# Fitting a minibinder to an Alteromonas Hpt domain

The site on this Hpt domain-containing protein from Alteromonas poses a problem of mixed chemistry. A greasy patch of leucine, isoleucine and methionine lies beside a polar surface carrying both positive and negative charges. A binder has to cover the first while offering the second suitable partners in place of water.

Target sequence: MERAMRTENEFRNLSNHQPIWDKQEALRRLGNNASLLHTIAGMFIAQMEDKLAELNSALEKGDHEATRFVSHSIKGNAGDVGAVAVHKMAAELEKLAKAQNLDDINAVMPLFTATVSATLAAMGEE

Starting binder, 66 residues: MSKYSEEEFQEILSILLENIDKYEKKDPKKYKLYVILFLLFIRVFYDGDEEDEREYEELMKELKKQ

This is the structural model for those sequences.
């Protein structure tokens, strides 16, 4: 309980204090290639529903390594496009999965999912 | 911390971008692979871990088969 509350507070802080989509940082990492950012943002939007389904399936099975693997993938993909909040949250999910602490992950999944949804909406308006 | 110098990073990045441009309208599979490779390389340079490096190397091997 205490550890789960700490994770929930951390995710709430990330949601409140990190940009949902830092387009400028993503552009800088890509050498200011706006066309390429558009392409990889589209790839990110197209795959995230399936990635969330994979994550939820792994959690339901109690599969620590599958949870870690999908979390690592989301972390990487979010970092590529400048989805900073999702990136940082996914990094924490990966860390928790490595520690076999799926209870803390389950506790924050609603906030993580909401953050992903907000991120995809922001990227879709551009 | 990256094992690549800034100069090495820019050189490899330039090569990957050339291949992205080359295949964009010519070979959708190679285009997608070079985009993924480019993203992995950027990760390895800035904040990637050993797993990201292995993914980069595996993709390089896949491209050599083509």
């Amino acid at each position: 309980m205490e550890r789960a509350m700490r994770t929930e507070n951390e995710f709430r802080n990330l949601s409140n204090h990190q940009p949902i989509w830092d387009k400028q940082e993503a552009l800088r990492r890509l050498g200011n290639n706006a066309s390429l950012l558009h392409t990889i943002a589209g790839m990110f939007i197209a795959q995230m529903e399936d990635k969330l389904a994979e994550l939820n399936s792994a959690l339901e099975k109690g599969d620590h390594e599958a949870t870690r693997f999908v979390s690592h993938s989301i972390k990487g993909n979010a970092g590529d496009v400048g989805a900073v909040a999702v990136h940082k949250m996914a990094a924490e999910l990966e860390k928790l999965a490595k520690a076999q602490n799926l209870d803390d992950i389950n506790a924050v999944m609603p906030l993580f999912t909401a953050t992903v949804s907000a991120t995809l909406a922001a990227m879709g308006e551009e | 911390m990256s094992k690549y110098s800034e100069e090495e990073f820019q050189e490899i990045l330039s090569i990957l971008l050339e291949n992205i441009d080359k295949y964009e309208k010519k070979d959708p599979k190679k285009y997608k692979l070079y985009v993924i490779l480019f993203l992995l390389f950027i990760r390895v340079f800035y904040d990637g871990d050993e797993e990201d490096e292995r993914e980069y190397e595996e993709l390089m091997k896949e491209l050599k088969k083509q």

Every structure and binding outcome described here is computed, not measured.

At the start, the binder's second helix lays V35, F38, L39 and I42 across target L30, L36 and I40. Binder R43 reaches target G76, N77 and D80, while E51 and D52 on the binder's third helix meet target H72. Each variant is made from the working design, the best so far, and compared with it.

## 1. L17->I, I20->P, E55->A

In the binder's first helix, L17 grazes target N33 and L36, and I20 grazes L36. E55, in the third helix, has no lasting contact.

These edits are predicted to diminish binding and are dropped. I17 brushes only target N33, and P20 touches nothing steadily. Binder I36 gains target M43, but binder I42 loses target R29. Proline may disturb the first helix, though its effect is not isolated.

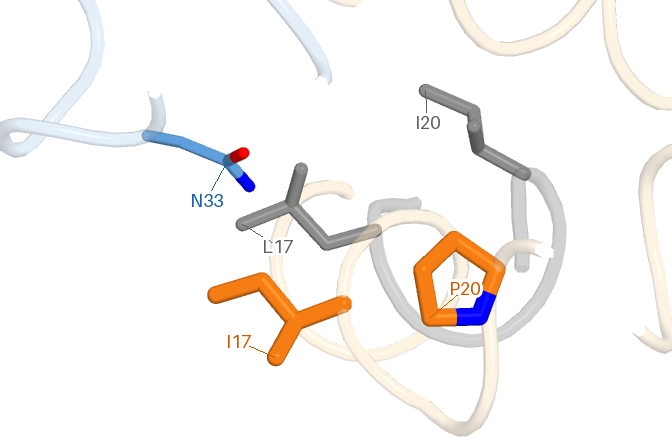
L17->I and I20->P near target N33, with the old binder laid onto the new pose; old side chains are gray, new ones orange and target residues blue. Only one of the repeated predictions is pictured each time, with dashes for its possible hydrogen bonds; a bond that most other predictions lack is treated as absent in the text.

## 2. Y31->H, I42->E

Both positions lie on the second helix, where Y31 lightly touches target T39 and I42 rests against target R29 and L30.

Computed binding holds about level, so the working design stays. H31 keeps the light contact, and E42 forms a salt bridge with target R29. The charge pair may roughly repay the lost packing.

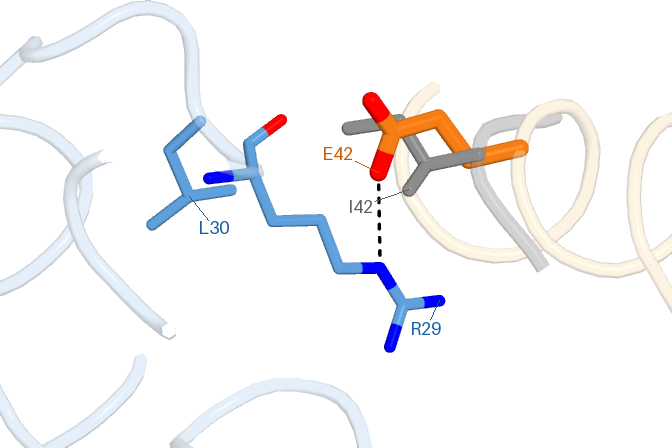
I42->E beside target R29 and L30.

## 3. Y31->F, V35->I

On the same helix, Y31 skims target T39 and V35 sits against target L36.

The pair is predicted to boost binding, and both edits are carried forward. F31 now settles onto target T39, while I35 reaches target M43 as well as L36. Removing a hydroxyl and adding a carbon plausibly suit this largely nonpolar patch, although neither edit can be credited alone.

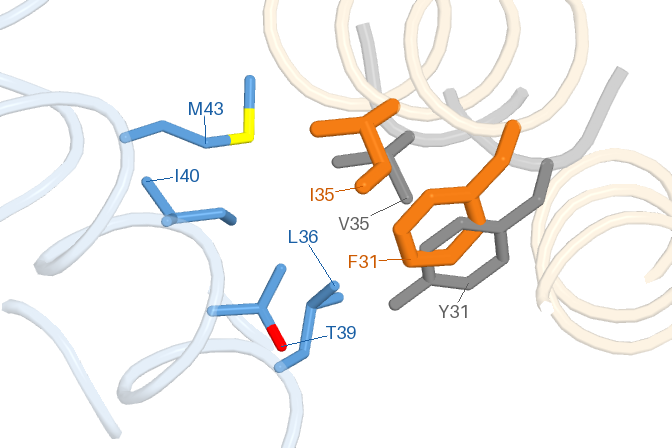
V35->I and Y31->F with target L36, T39, I40 and M43.

## 4. K25->N, D27->S, K61->E

Binder K25 and D27 occupy a loop, and K61 sits in the third helix. None holds a contact with the target.

Predicted binding is essentially unchanged, and the edits are left behind. The replacements also stay clear of the target, which probably explains the indifference.

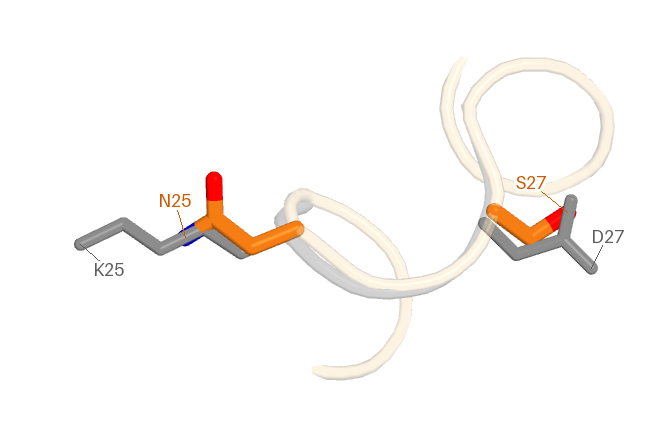
K25->N and D27->S, with no target residue close enough to draw.

## 5. F31->H, I42->E, D47->R

Along the second helix, F31 rests on target T39, I42 meets target R29 and L30, and D47 forms a salt bridge with R29.

Computed binding goes down, and the variant is set aside. The binder shifts: E42 pairs with target R29, but R47 finds no partner, H31 only skims target T39, and binder F38 loses target L36. Since H31 and E42 are tolerated in variant 2, the charge reversal near R29 is a reasonable suspect. Here, however, histidine also replaces a better-packed ring.

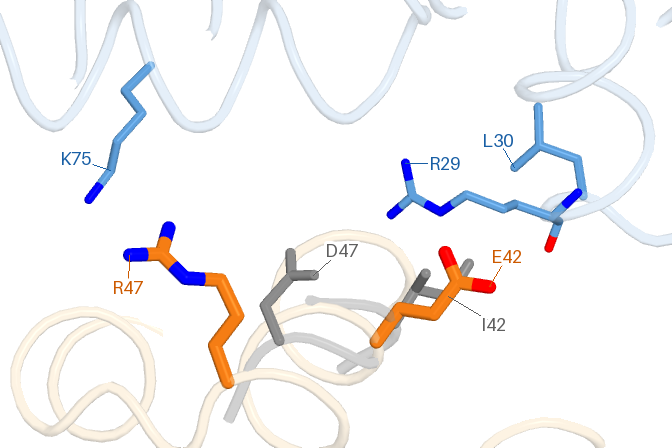
I42->E and D47->R with target R29, L30 and K75.

## 6. I35->F, F38->R, E51->D

On the second helix, I35 contacts target L36 and M43, and F38 covers target L30 and L36. On the third, E51 pairs with target R68 and leans on H72, near the like-charged E94.

Together the edits are predicted to destabilize the complex, so none is kept. F35 spreads onto target T39 and I40, but R38 gives up L30. D51 retains the salt bridge and leaves target H72, which gains a hydrogen bond from binder E55. Binder F31 and L39 lose target T39 and D80, respectively. The larger ring may crowd its neighbors, and arginine may suit the leucines poorly.

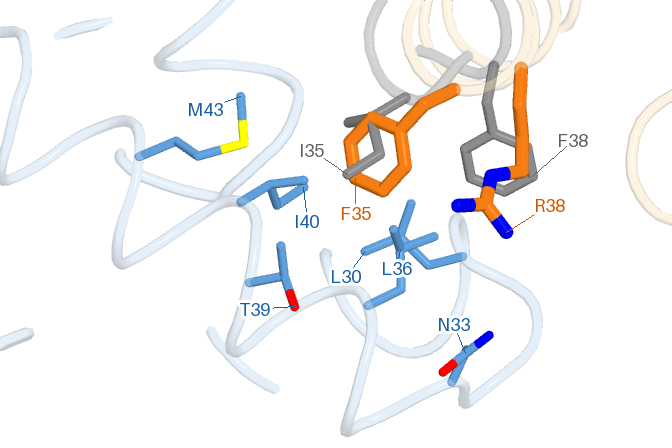
I35->F and F38->R among target L30, N33, L36, T39, I40 and M43.

## 7. K22->Y, Y46->L

K22, in the first helix, makes no regular contact. Y46, late in the second, brushes target R28 and R29.

There is little change in computed binding, and the working design stands. Y22 remains off the interface, L46 fits against target R29, and binder E55 hydrogen-bonds to target H72. The added contacts bring no evident benefit.

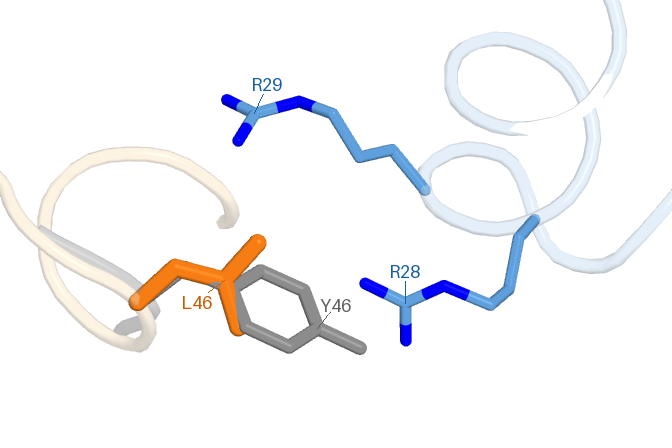
Y46->L next to target R28 and R29.

## 8. I15->S, I42->L, Y46->L

First-helix I15 does not engage the target. I42 lies against target R29 and L30, and Y46 grazes target R28 and R29.

Computed binding goes up, and all three edits enter the working design. L46 again rests on target R29, presumably using its hydrocarbon stem. L42 touches R29 and L30 only lightly, and S15 has no steady partner. The contacts do not explain the gain well: Y46->L brings none in variant 7, so the other edits or the combination probably matter.

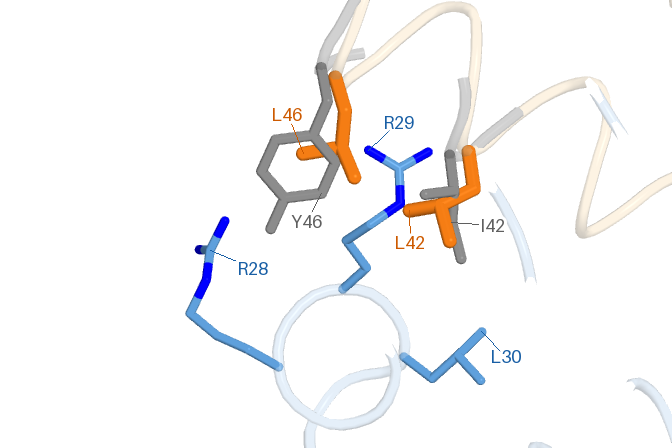
I42->L and Y46->L with target R28, R29 and L30.

## 9. M1->S, F38->Y

M1 is the binder's first residue and lies off the interface. F38, midway along the second helix, now rests on target L36.

This variant is predicted to stabilize the complex and becomes the working design. Y38 keeps an aromatic ring on target L36, while S1 makes no lasting contact. With the same partners before and after, the source of the gain is unclear.

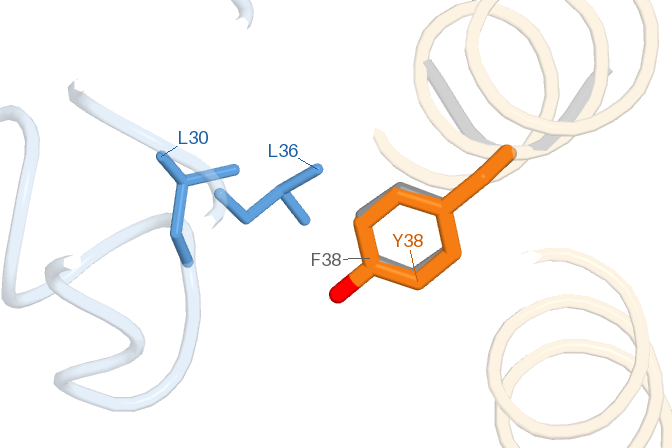
F38->Y beside target L30 and L36.

## 10. K25->N, D27->S, G48->D

All three are binder loop positions without a persistent target contact.

The complex is predicted to be about as stable as before, and the edits are not adopted. The new residues gain no partners. Binder D49 loses a salt bridge to target K75, which suggests that this pairing is dispensable here.

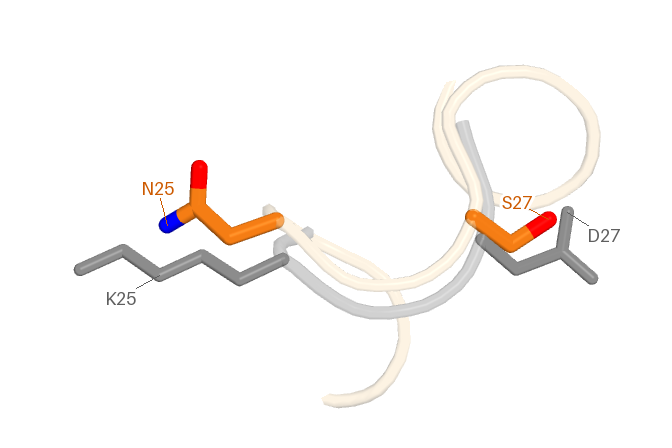
The loop edits K25->N and D27->S, with no target residue in drawing range.

## 11. I12->L, L42->K

I12 belongs to the first helix and has no regular target partner. L42 sits loosely against target R29 and L30.

Computed binding drops sharply, and the variant is discarded. The binder can no longer be placed reliably, so its new contacts are unknown. Lysine may be repelled by target R29, and I12->L could alter the binder's own packing.

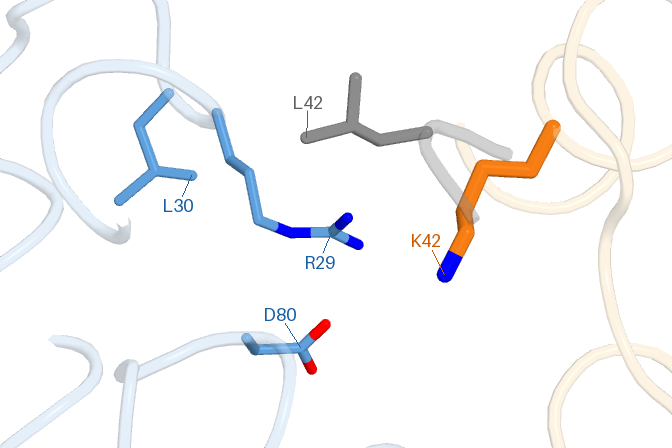
L42->K near target R29, L30 and D80, with the variant laid onto the earlier design's pose.

## 12. K32->E, L42->K

K32, on the second helix, has no stable contact, while L42 skims target R29 and L30.

The edits are predicted to diminish binding and are not retained. E32 and binder I36 meet target M43, and K42 hydrogen-bonds to the backbone of target R29. Meanwhile binder L46 loses R29, and binder D49 loses target K75. Both variants with K42 fare poorly, consistent with an unwelcome positive charge beside R29, though their differing severity suggests that the accompanying edits matter too.

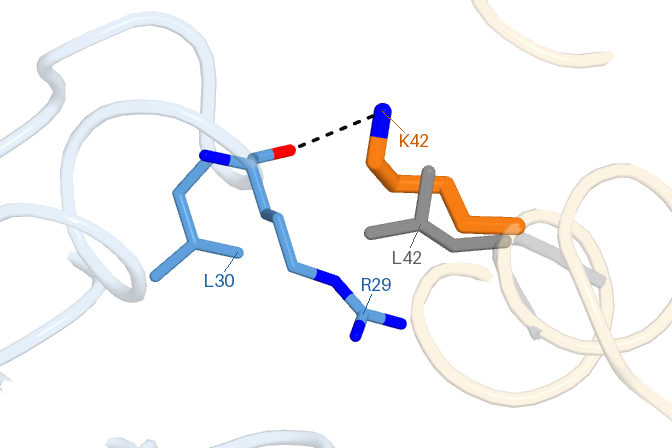
L42->K beside target R29 and L30.

## 13. I36->T, L37->A, E58->R

Binder I36 just reaches target M43. Its second-helix neighbor L37 and third-helix E58 have no steady target contacts.

A large loss of binding is predicted, leaving the working design in place. No trustworthy bound arrangement emerges. So little direct contact is at stake that the cause may be internal: shrinking two hydrophobic side chains could loosen the fold that presents the binding helix.

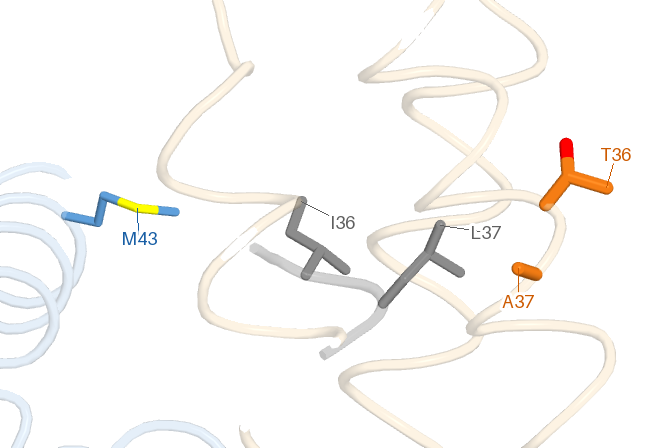
L37->A and I36->T near target M43, with the variant laid onto the earlier design's pose.

## 14. R43->L, L46->F

Binder R43 lies over target G76, hydrogen-bonds to N77 and forms a salt bridge with D80. L46 leans on target R29.

The pair is predicted to destabilize the complex severely and is rejected. L43 merely brushes target G76 and D80, and F46 only grazes R29. Binder D47 and D49 also lose their salt bridges to target R29 and K75. Leucine cannot replace arginine's polar bonds, a likely cause, although the bulkier F46 may contribute.

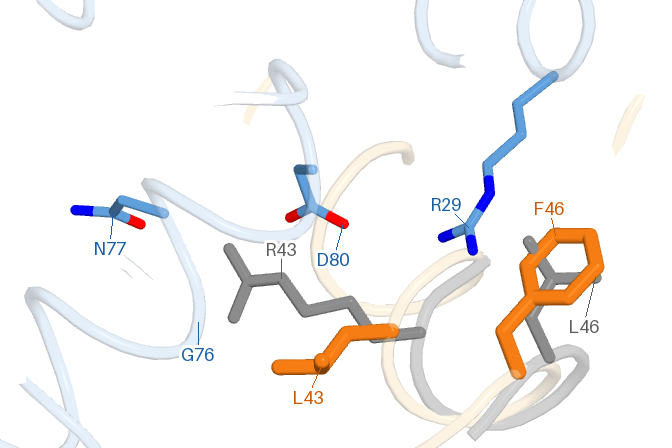
R43->L and L46->F with target R29, G76, N77 and D80.

## 15. I35->T, L42->A

I35 nestles among target L36, I40 and M43, and L42 lightly touches target R29 and L30.

Computed binding falls steeply, so neither edit stays. T35 keeps only faint contact with target L36 and I40, and A42 has no steady partner. Binder Y38 loses target L36, and the salt bridges from binder D47 and D49 disappear. Smaller, less hydrophobic side chains probably leave the greasy patch poorly covered.

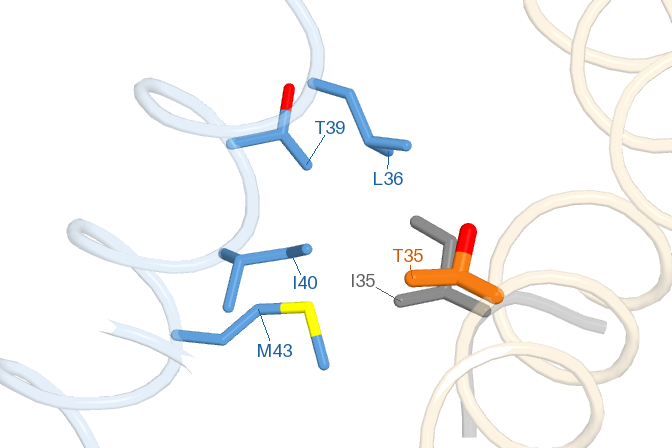
I35->T facing target L36, T39, I40 and M43.

## 16. E24->K, Y56->F

Neither E24, in the first helix, nor Y56, in the third, contacts the target consistently.

Predicted binding hardly moves, and the working design is unchanged. K24 adds a hydrogen bond to target S35, while F56 stays off the interface. A peripheral hydrogen bond may offer little over one made with water.

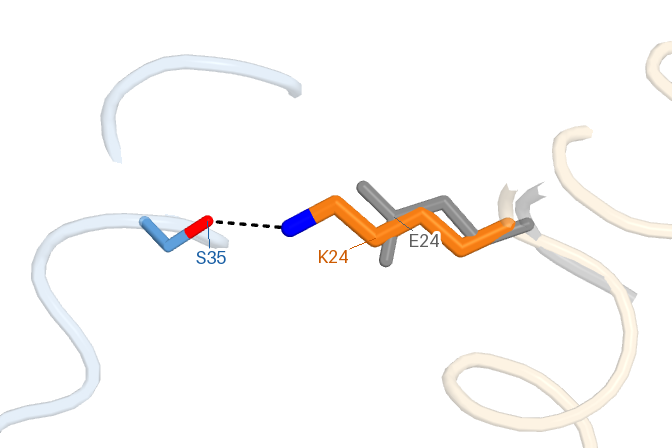
E24->K beside target S35.

## 17. L39->F, R43->Y

Binder L39 fits against target I40 and D80. One helical turn along, R43 engages target G76, N77 and D80.

These edits are predicted to diminish binding greatly and are dropped. The prediction gives no dependable placement from which to read contacts. Tyrosine lacks the charge to pair with target D80, and phenylalanine may be too bulky for leucine's place.

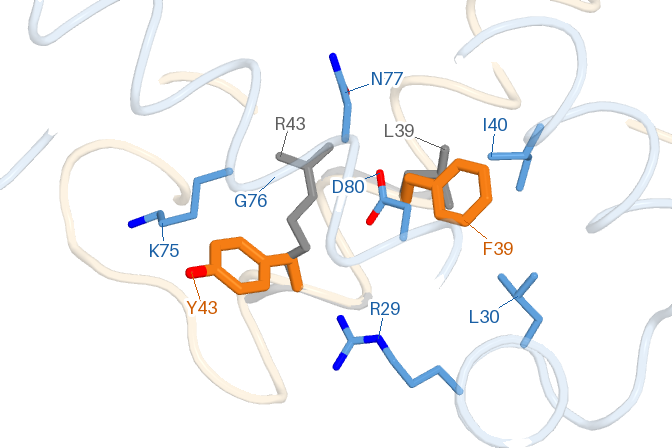
L39->F and R43->Y laid onto the earlier design's pose, near target residues including I40, G76, N77 and D80.

## What this target wants from a binder

The best design is variant 9, whose predicted binding is far better than that of the start. It carries M1->S, I15->S, Y31->F, V35->I, F38->Y, I42->L and Y46->L.

Final sequence: SSKYSEEEFQEILSSLLENIDKYEKKDPKKFKLYIILYLLFLRVFLDGDEEDEREYEELMKELKKQ

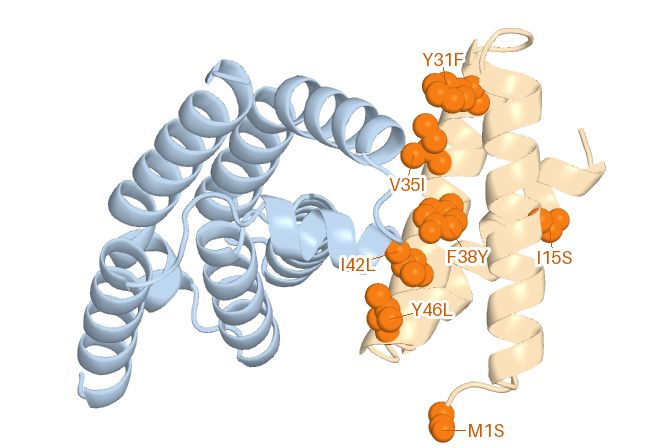
The final complex, with the target pale blue, the binder pale orange and side chains that differ from the start as orange spheres.

The predictions favor a hydrophobic face on the binder's second helix: F31 on target T39, I35 among target L36, I40 and M43, an aromatic ring at 38 over target L36, and L39 against target I40. Beside this face they favor arginine at 43, whose length and charge suit target N77 and D80. Both variants that replace it fare far worse, though each carries a second edit.

Around target R29, the preferred binder has leucines at 42 and 46 and an acid at 47, and glutamate at 42 can be tolerated. Farther along, binder D49, E51 and D52 complement target K75, R68 and H72, although the D49 bridge appears optional.

The predictions argue against positive charge at binder positions 38, 42 and 47, a small polar residue at 35, proline in the first helix and trimming the hydrophobic pair at 36 and 37. Each warning is inferred from combined edits. Together they favor a well-supported helix that covers the greasy patch and meets the surrounding charges with their opposites.